A nanobody against an ATPase/permease component from Paenibacillus

Target sequence, possibly a single domain of the protein: MNYRKHRRQIEKTYEDKATISRYGKVKKPNGETKNELAPVYVDQSCRISQKALAVNGQREAQNEISYETKLFIAPELVIMQGDTVEVTRGHTKTTYKAGEPFPYPTHQEVILQKKDKA

Starting nanobody sequence: EVQLVESGGGLVQAGGSLRLSCAASGFTVSGKNSYWYRQAPGKEREWVAAIYSNGRISYADSVKGRFTISRDNSKNTVYLQMNSLKPEDTAVYYCNVVELTGGYLLPNYWGQGTQVTVSS

This is the structural model for those sequences.
């Protein structure tokens, strides 16, 4: 199977940019080490998609509609559950938390949870 | 003991070229992510270019086609070749090296910066 050609076709749909950050230790000039978010991949081409999820069975006490947001991005990036993912679409920036990545030959898929809910 | 030192900055005419160097001592750049950032007076620091541990390279849209990042592991040095310079490229340029391990980052390192000034 020619994954290089298929990958190029998929990547043509990548209209978004993602910056992935991870919480970790940062050494300051004064010798102190502090825990901060630091970028691990900057401004990566990607696509997000969003799909409304149905509410099953018994009525929940909360919102009637949930959303699944999914990130499509290069498979070589080492994304980890819990990473902060800032997605830029046009002039809009939205911040998410990453779920467990699922790899495919041409991309990986990562479920994103919007940071405002966390 | 542990240092990143940028060099190669200076004054250059618009359309000119400069090559920045980021020399590391006390740790290795091999197997780590290396970044160039820049900060103009009164502006927020902005990302410019990255070379990742696996060799993948990426650039900010404002510099694509003009700037080239590279890494020479034998010299423990990261470079930024800047061609077709514009007055808008005037800034202090910073090197940053970050190691990724498991579920959190090990300490990352910043240089002190090197000034690039592009005149019309």
């Amino acid at each position: 199977m020619n994954y290089r050609k298929h990958r190029r076709q998929i990547e043509k749909t990548y209209e978004d940019k993602a910056t992935i950050s991870r919480y970790g230790k940062v050494k300051k000039p004064n010798g102190e080490t502090k825990n901060e978010l630091a970028p691990v991949y900057v401004d990566q081409s990607c696509r997000i998609s969003q799909k409304a999820l149905a509410v099953n069975g018994q009525r929940e006490a909360q919102n009637e509609i949930s959303y699944e947001t999914k990130l499509f991005i290069a498979p070589e990036l080492v994304i980890m559950q819990g990473d902060t993912v800032e997605v830029t679409r046009g002039h809009t920036k939205t911040t998410y938390k990453a779920g467990e990545p699922f790899p495919y030959p041409t991309h990986q898929e990562v479920i994103l949870q919007k940071k405002d809910k966390a | 003991e542990v240092q990143l030192v940028e060099s190669g900055g200076g004054l250059v005419q618009a359309g000119g070229s400069l090559r920045l160097s980021c020399a590391a001592s006390g740790f290795t750049v091999s197997g780590k992510n290396s970044y160039w950032y820049r900060q103009a007076p009164g502006k927020e620091r902005e990302w410019v270019a990255a070379i990742y541990s696996n060799g993948r390279i990426s650039y900010a849209d404002s510099v694509k086609g003009r700037f080239t990042i590279s890494r020479d592991n034998s010299k423990n040095t990261v470079y930024l070749q800047m061609n077709s310079l514009k007055p808008e490229d005037t800034a202090v340029y910073y090197c940053n090296v970050v190691e990724l391990t498991g579920g959190y980052l090990l300490p990352n390192y910043w240089g002190q910066g090197t000034q690039v000034t592009v005149s019309s």

The site lay mostly on the target's strands. From the nanobody's CDR3, L105 rested against target G24 and A38 and paired backbones with K25, while L100 covered target V40. CDR1 residues N33 and Y35 hydrogen-bonded to the V40 backbone, and CDR2 residues Y52, R56 and S58 to target Q44. In the framework, W47 lay against target V42 and D43, and D61 formed a salt bridge with target K17.

Numbering runs sequentially along each chain, without an antibody scheme, and every swap was in the nanobody. Each variant was compared with the best design so far, called the reference. All structures and binding outcomes here were predicted by computation rather than measured.

1. Swapping L to E at position 105 gave a far poorer predicted binder. The leucine's contacts with target G24 and A38 gave way to an uncertain binding position, and a charge probably suited that small nonpolar patch badly.

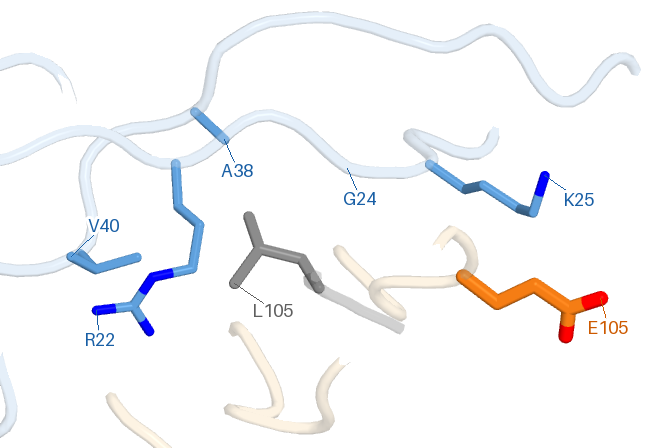
L to E at position 105, overlaid on the reference pose, with the old side chain gray, the new one orange and target R22, G24, K25, A38 and V40 blue. Here and below, any dashes link polar atoms that lie close in one sampled model; a bond that most other predictions lack is treated as absent in the text.

2. With L to S at position 105, predicted affinity was lower. No reliable complex emerged, but serine may have been too small and polar to cover target G24 and A38 as leucine had.

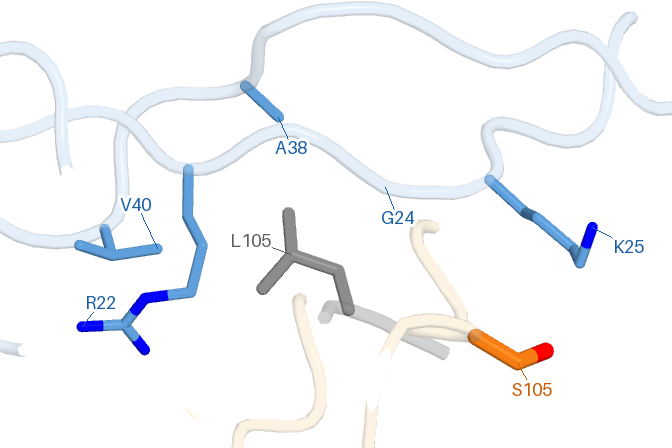
L to S at position 105, overlaid on the reference pose near target G24, K25 and A38.

3. L to H at position 105 was computed to be strongly unfavorable. This variant could not be placed with confidence either. Histidine offered bulk, but its flat, polar ring was perhaps a poor match for the surface under the leucine.

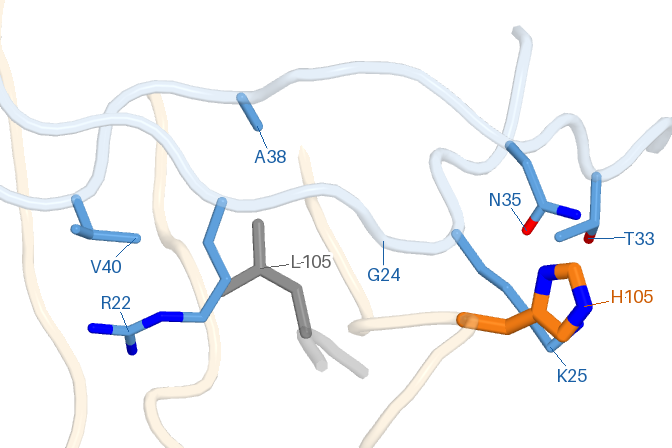
L to H at position 105, overlaid on the reference pose near target G24, T33, N35 and A38.

4. N to G at position 108, in CDR3, lowered predicted affinity. The asparagine had only grazed target K25, V26 and K27, so lost contacts explained little. The variant had no dependable pose, and glycine may have loosened the loop.

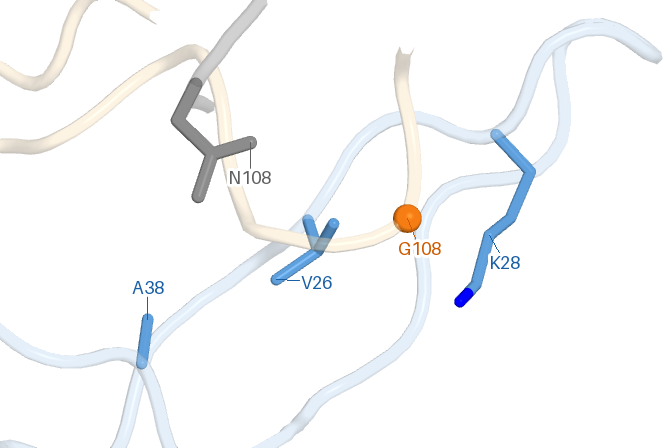
N to G at position 108, overlaid on the reference pose near target V26, K28 and A38.

5. After Y to N at position 52, predicted affinity was much lower. This CDR2 tyrosine had leaned on target Y41 and hydrogen-bonded to Q44 and the V42 backbone. The new pose was uncertain, but asparagine presumably lacked the ring surface and reach to do the same.

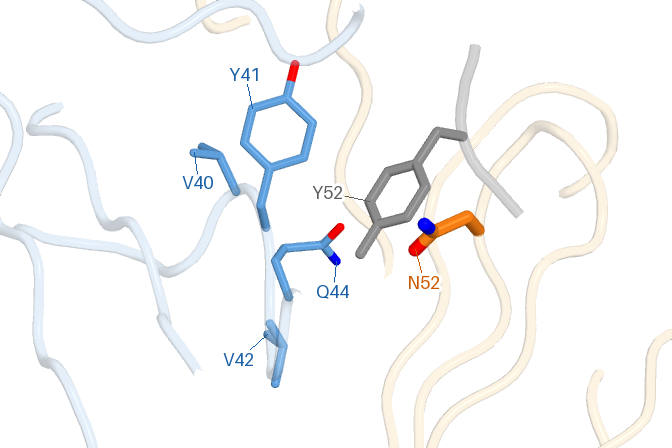
Y to N at position 52, with target V40, Y41, V42 and Q44.

6. G to W at position 103 made a poorer predicted binder. The CDR3 glycine had brushed target R22, Y23 and M80, and the variant found no convincing placement. A large ring may have crowded this spot or altered the loop's shape.

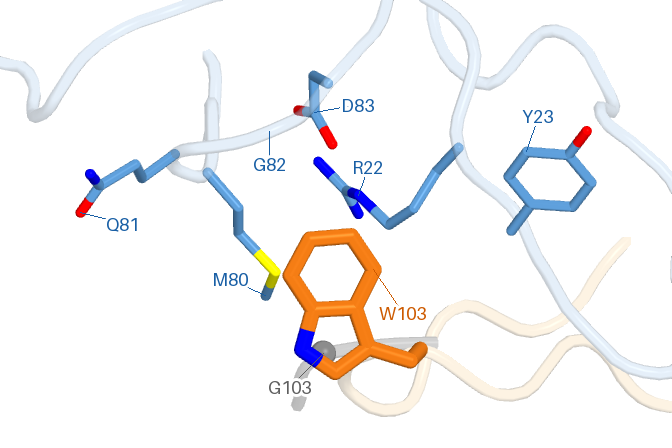
G to W at position 103, with target R22, Y23, M80 and Q81.

7. S to L at position 58 was computed to be highly unfavorable. Leucine had no hydroxyl to repeat the serine's hydrogen bond to target Q44. With no trustworthy pose, the loss of that bond could not be separated from the cost of added bulk.

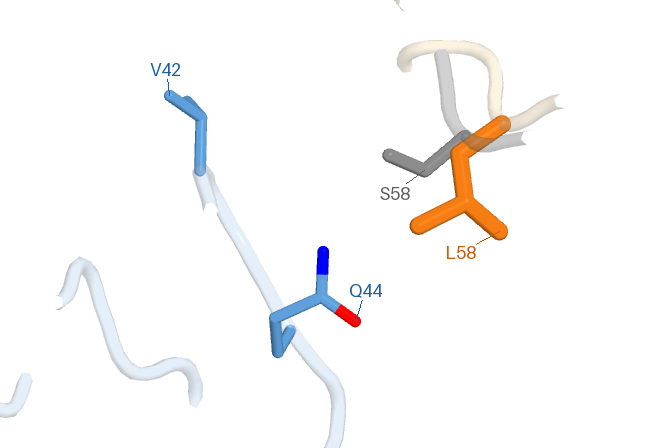
S to L at position 58, with target V42 and Q44.

8. V to L at position 98 gave a better predicted binder, which became the reference. Valine, near the start of CDR3, had made no consistent contact, whereas leucine reached target V40. One extra carbon seemingly extended the nonpolar packing already supplied by nanobody L100.

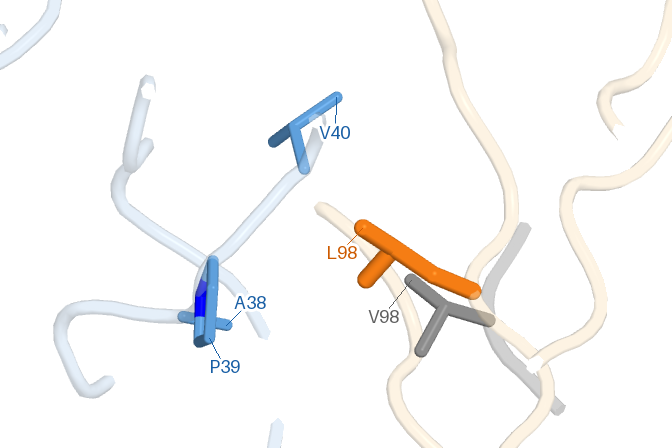
V to L at position 98, with target A38, P39 and V40.

9. R to E at position 56 was computed to be unfavorable. Arginine had hydrogen-bonded to target Q44 and lain against L77. Glutamate instead sat against target E76, probably trading useful contacts for repulsion between two negative charges.

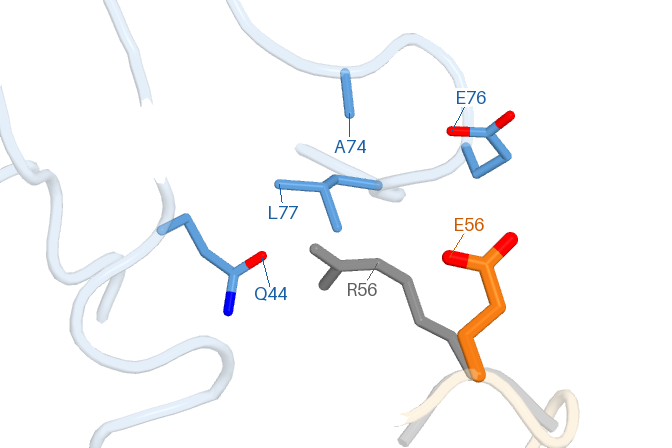
R to E at position 56, with target Q44, A74, E76 and L77.

10. With P to E at position 107, predicted affinity was much higher, and the swap joined L98 in the reference. The CDR3 proline had no lasting contact and glutamate only skimmed target V26, which hardly explained the gain. Elsewhere, nanobody G103 acquired a backbone hydrogen bond to target R22. Removing proline may have let the loop resettle, and a negative charge may have suited this lysine-rich strand of the target.

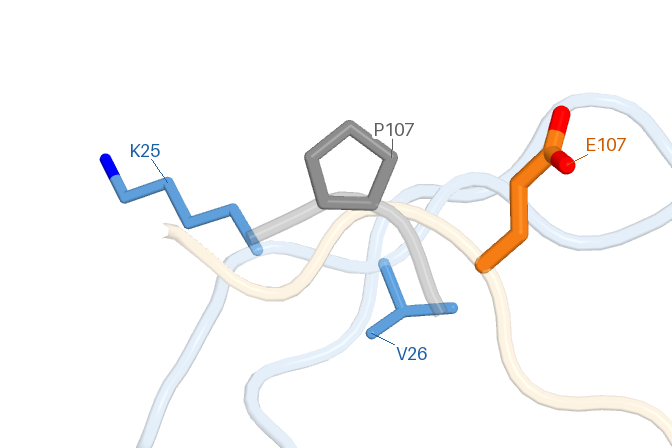
P to E at position 107, with target K25 and V26.

11. G to L at position 103 lowered predicted affinity. The backbone hydrogen bond to target R22 disappeared, leaving only faint contact with R22, Y23 and M80. As with tryptophan, the loop appeared to accommodate a side chain poorly here.

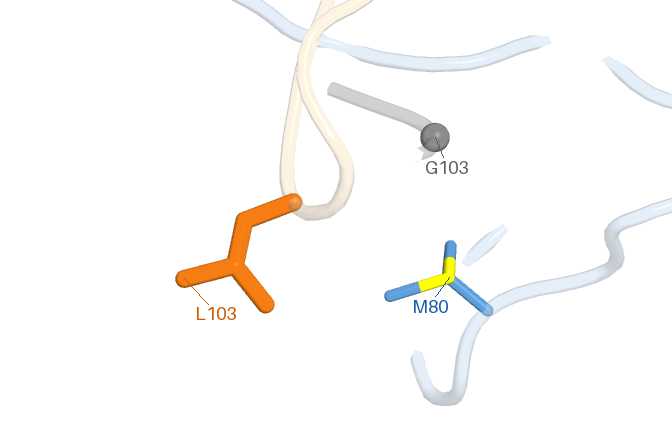
G to L at position 103 near target M80, with the reference nanobody overlaid on the variant's pose.

12. L to V at position 106 left predicted affinity about unchanged, and the reference stood. Leucine's backbone pairing with target K27 faded to light contact with K25, V26 and K27, while nanobody L105 regained its backbone bond to K25. The two changes may have offset each other.

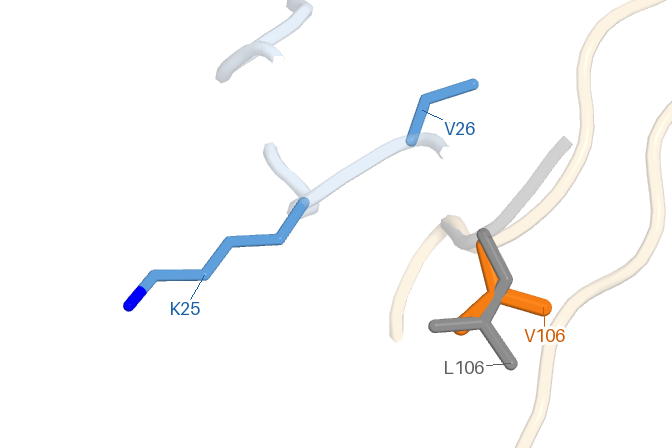
L to V at position 106, with target K25 and V26.

13. Together, L to P at position 105 and L to V at position 106 were computed to be favorable, and both entered the reference. L105 had covered target G24, V26 and A38, whereas proline nestled among R22, Y23, G24, A38 and V40. V106 retained the backbone bond to target K27. Nanobody Y104 gained contact with target R22, and nanobody Y35 shifted from V40 to V42 while bonding to the P39 backbone. Since the valine swap alone had been neutral, proline's compact ring probably drove the gain, although it was never tried without V106.

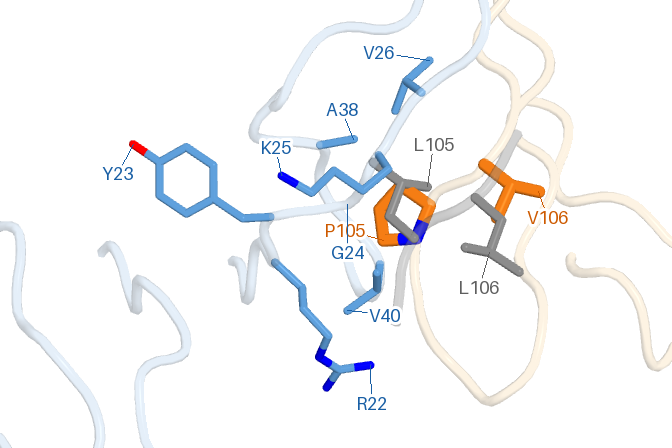
L to P at position 105 and L to V at position 106, with target R22, Y23, G24, V26, A38 and V40.

14. G to N at position 102 was computed to be roughly neutral and was not kept. Both residues made only glancing contact with target M80, suggesting a position at the edge of the interface.

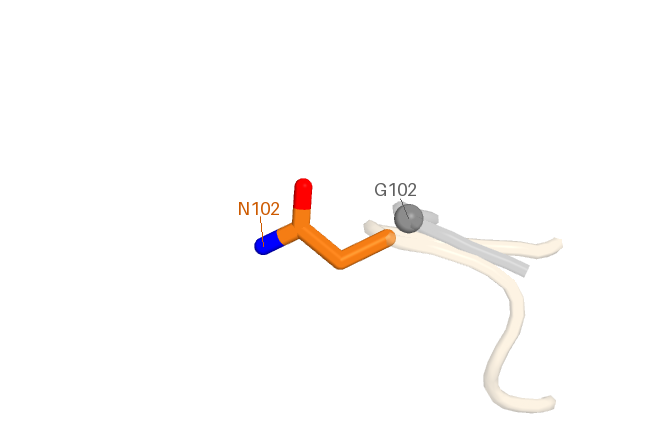
G to N at position 102, with no target residue close enough to be drawn.

15. Combining N to Y at position 33 with G to Y at position 103 gave a far poorer predicted binder. N33 had lightly touched target V40 and G103 had bonded to target R22, but the variant could not be reliably positioned. Earlier results made bulk at 103 a suspect, though neither swap was tested alone.

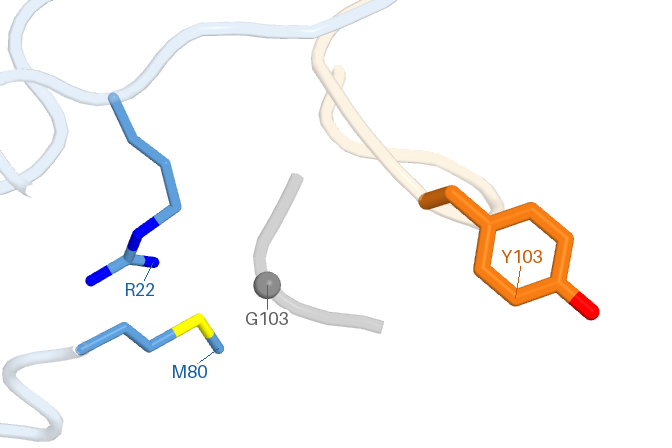
G to Y at position 103, overlaid on the reference pose near target R22 and M80.

16. G to L at position 103, retried in the reference carrying P105 and V106, was again computed to be unfavorable. This time the backbone bond to target R22 survived and leucine added packing against V78 and M80, so the contacts did not explain the result. Glycine may have allowed a backbone shape that was costly for larger residues.

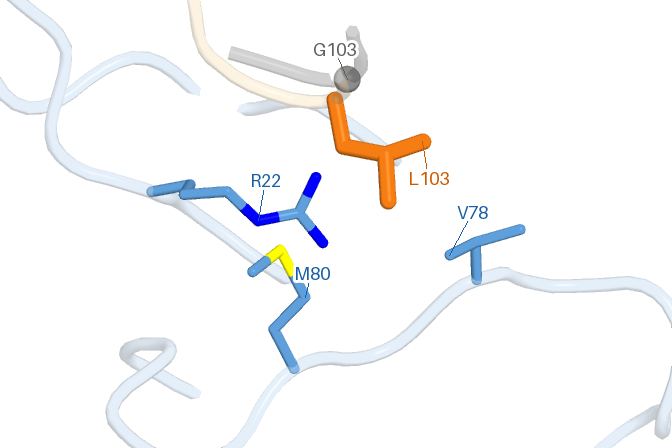
G to L at position 103, with target R22, V78 and M80.

17. With P to I at position 105, predicted affinity was much lower. Isoleucine kept contact with target R22 and A38 but lost Y23, G24 and V40. Nanobody Y35 slid back from target V42 to V40 and lost its bond to P39, and nanobody Y52 lost its bond to V42. Nonpolar character alone seemed insufficient, and proline's shape may have helped seat the other loops.

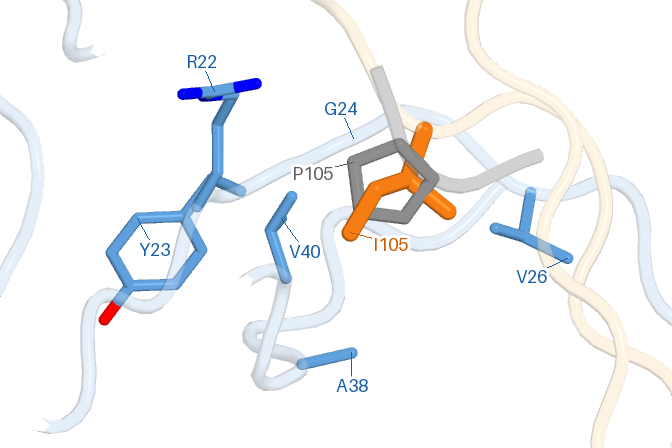
P to I at position 105, with target R22, Y23, G24, V26, A38 and V40.

The best design was variant 13, carrying L98, P105, V106 and E107. It was a far better predicted binder than the start, with a confidently modelled interface.

Final nanobody sequence: EVQLVESGGGLVQAGGSLRLSCAASGFTVSGKNSYWYRQAPGKEREWVAAIYSNGRISYADSVKGRFTISRDNSKNTVYLQMNSLKPEDTAVYYCNVLELTGGYPVENYWGQGTQVTVSS

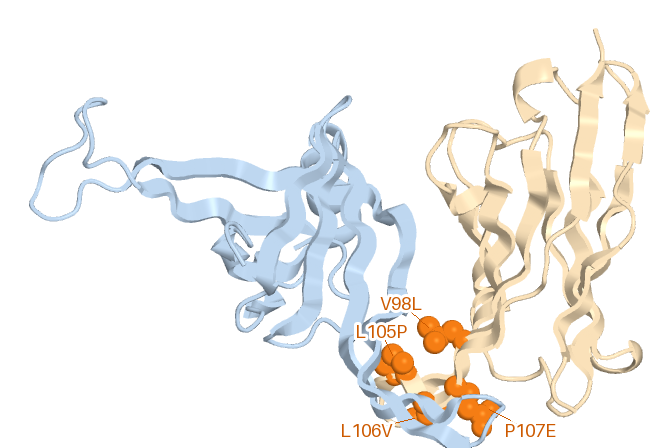
The final complex, with the target pale blue, the nanobody pale orange and side chains that differ from the start as orange spheres.

The predictions favored a CDR3 that fitted closely against the target's strands. That meant leucines at 98 and 100 over target A38 and V40, proline at 105 beside target G24, and backbone hydrogen bonds from G103 to target R22 and from V106 to target K27. Glutamate was preferred to proline at 107 despite little direct contact. In the final model, Y104 also lay against target R22 and M80, N108 bonded to target E36, and Y109 rested on target P29. Outside CDR3, the aromatic Y35, W47 and Y52 held the target stretch from P39 to D43, and D61 paired with target K17, though of these only Y52 was tested.

The predictions argued against charged or polar residues or isoleucine at 105, bulky replacements for G103 or S58, asparagine in place of Y52, glycine at 108, and a negative charge at 56 beside target E76.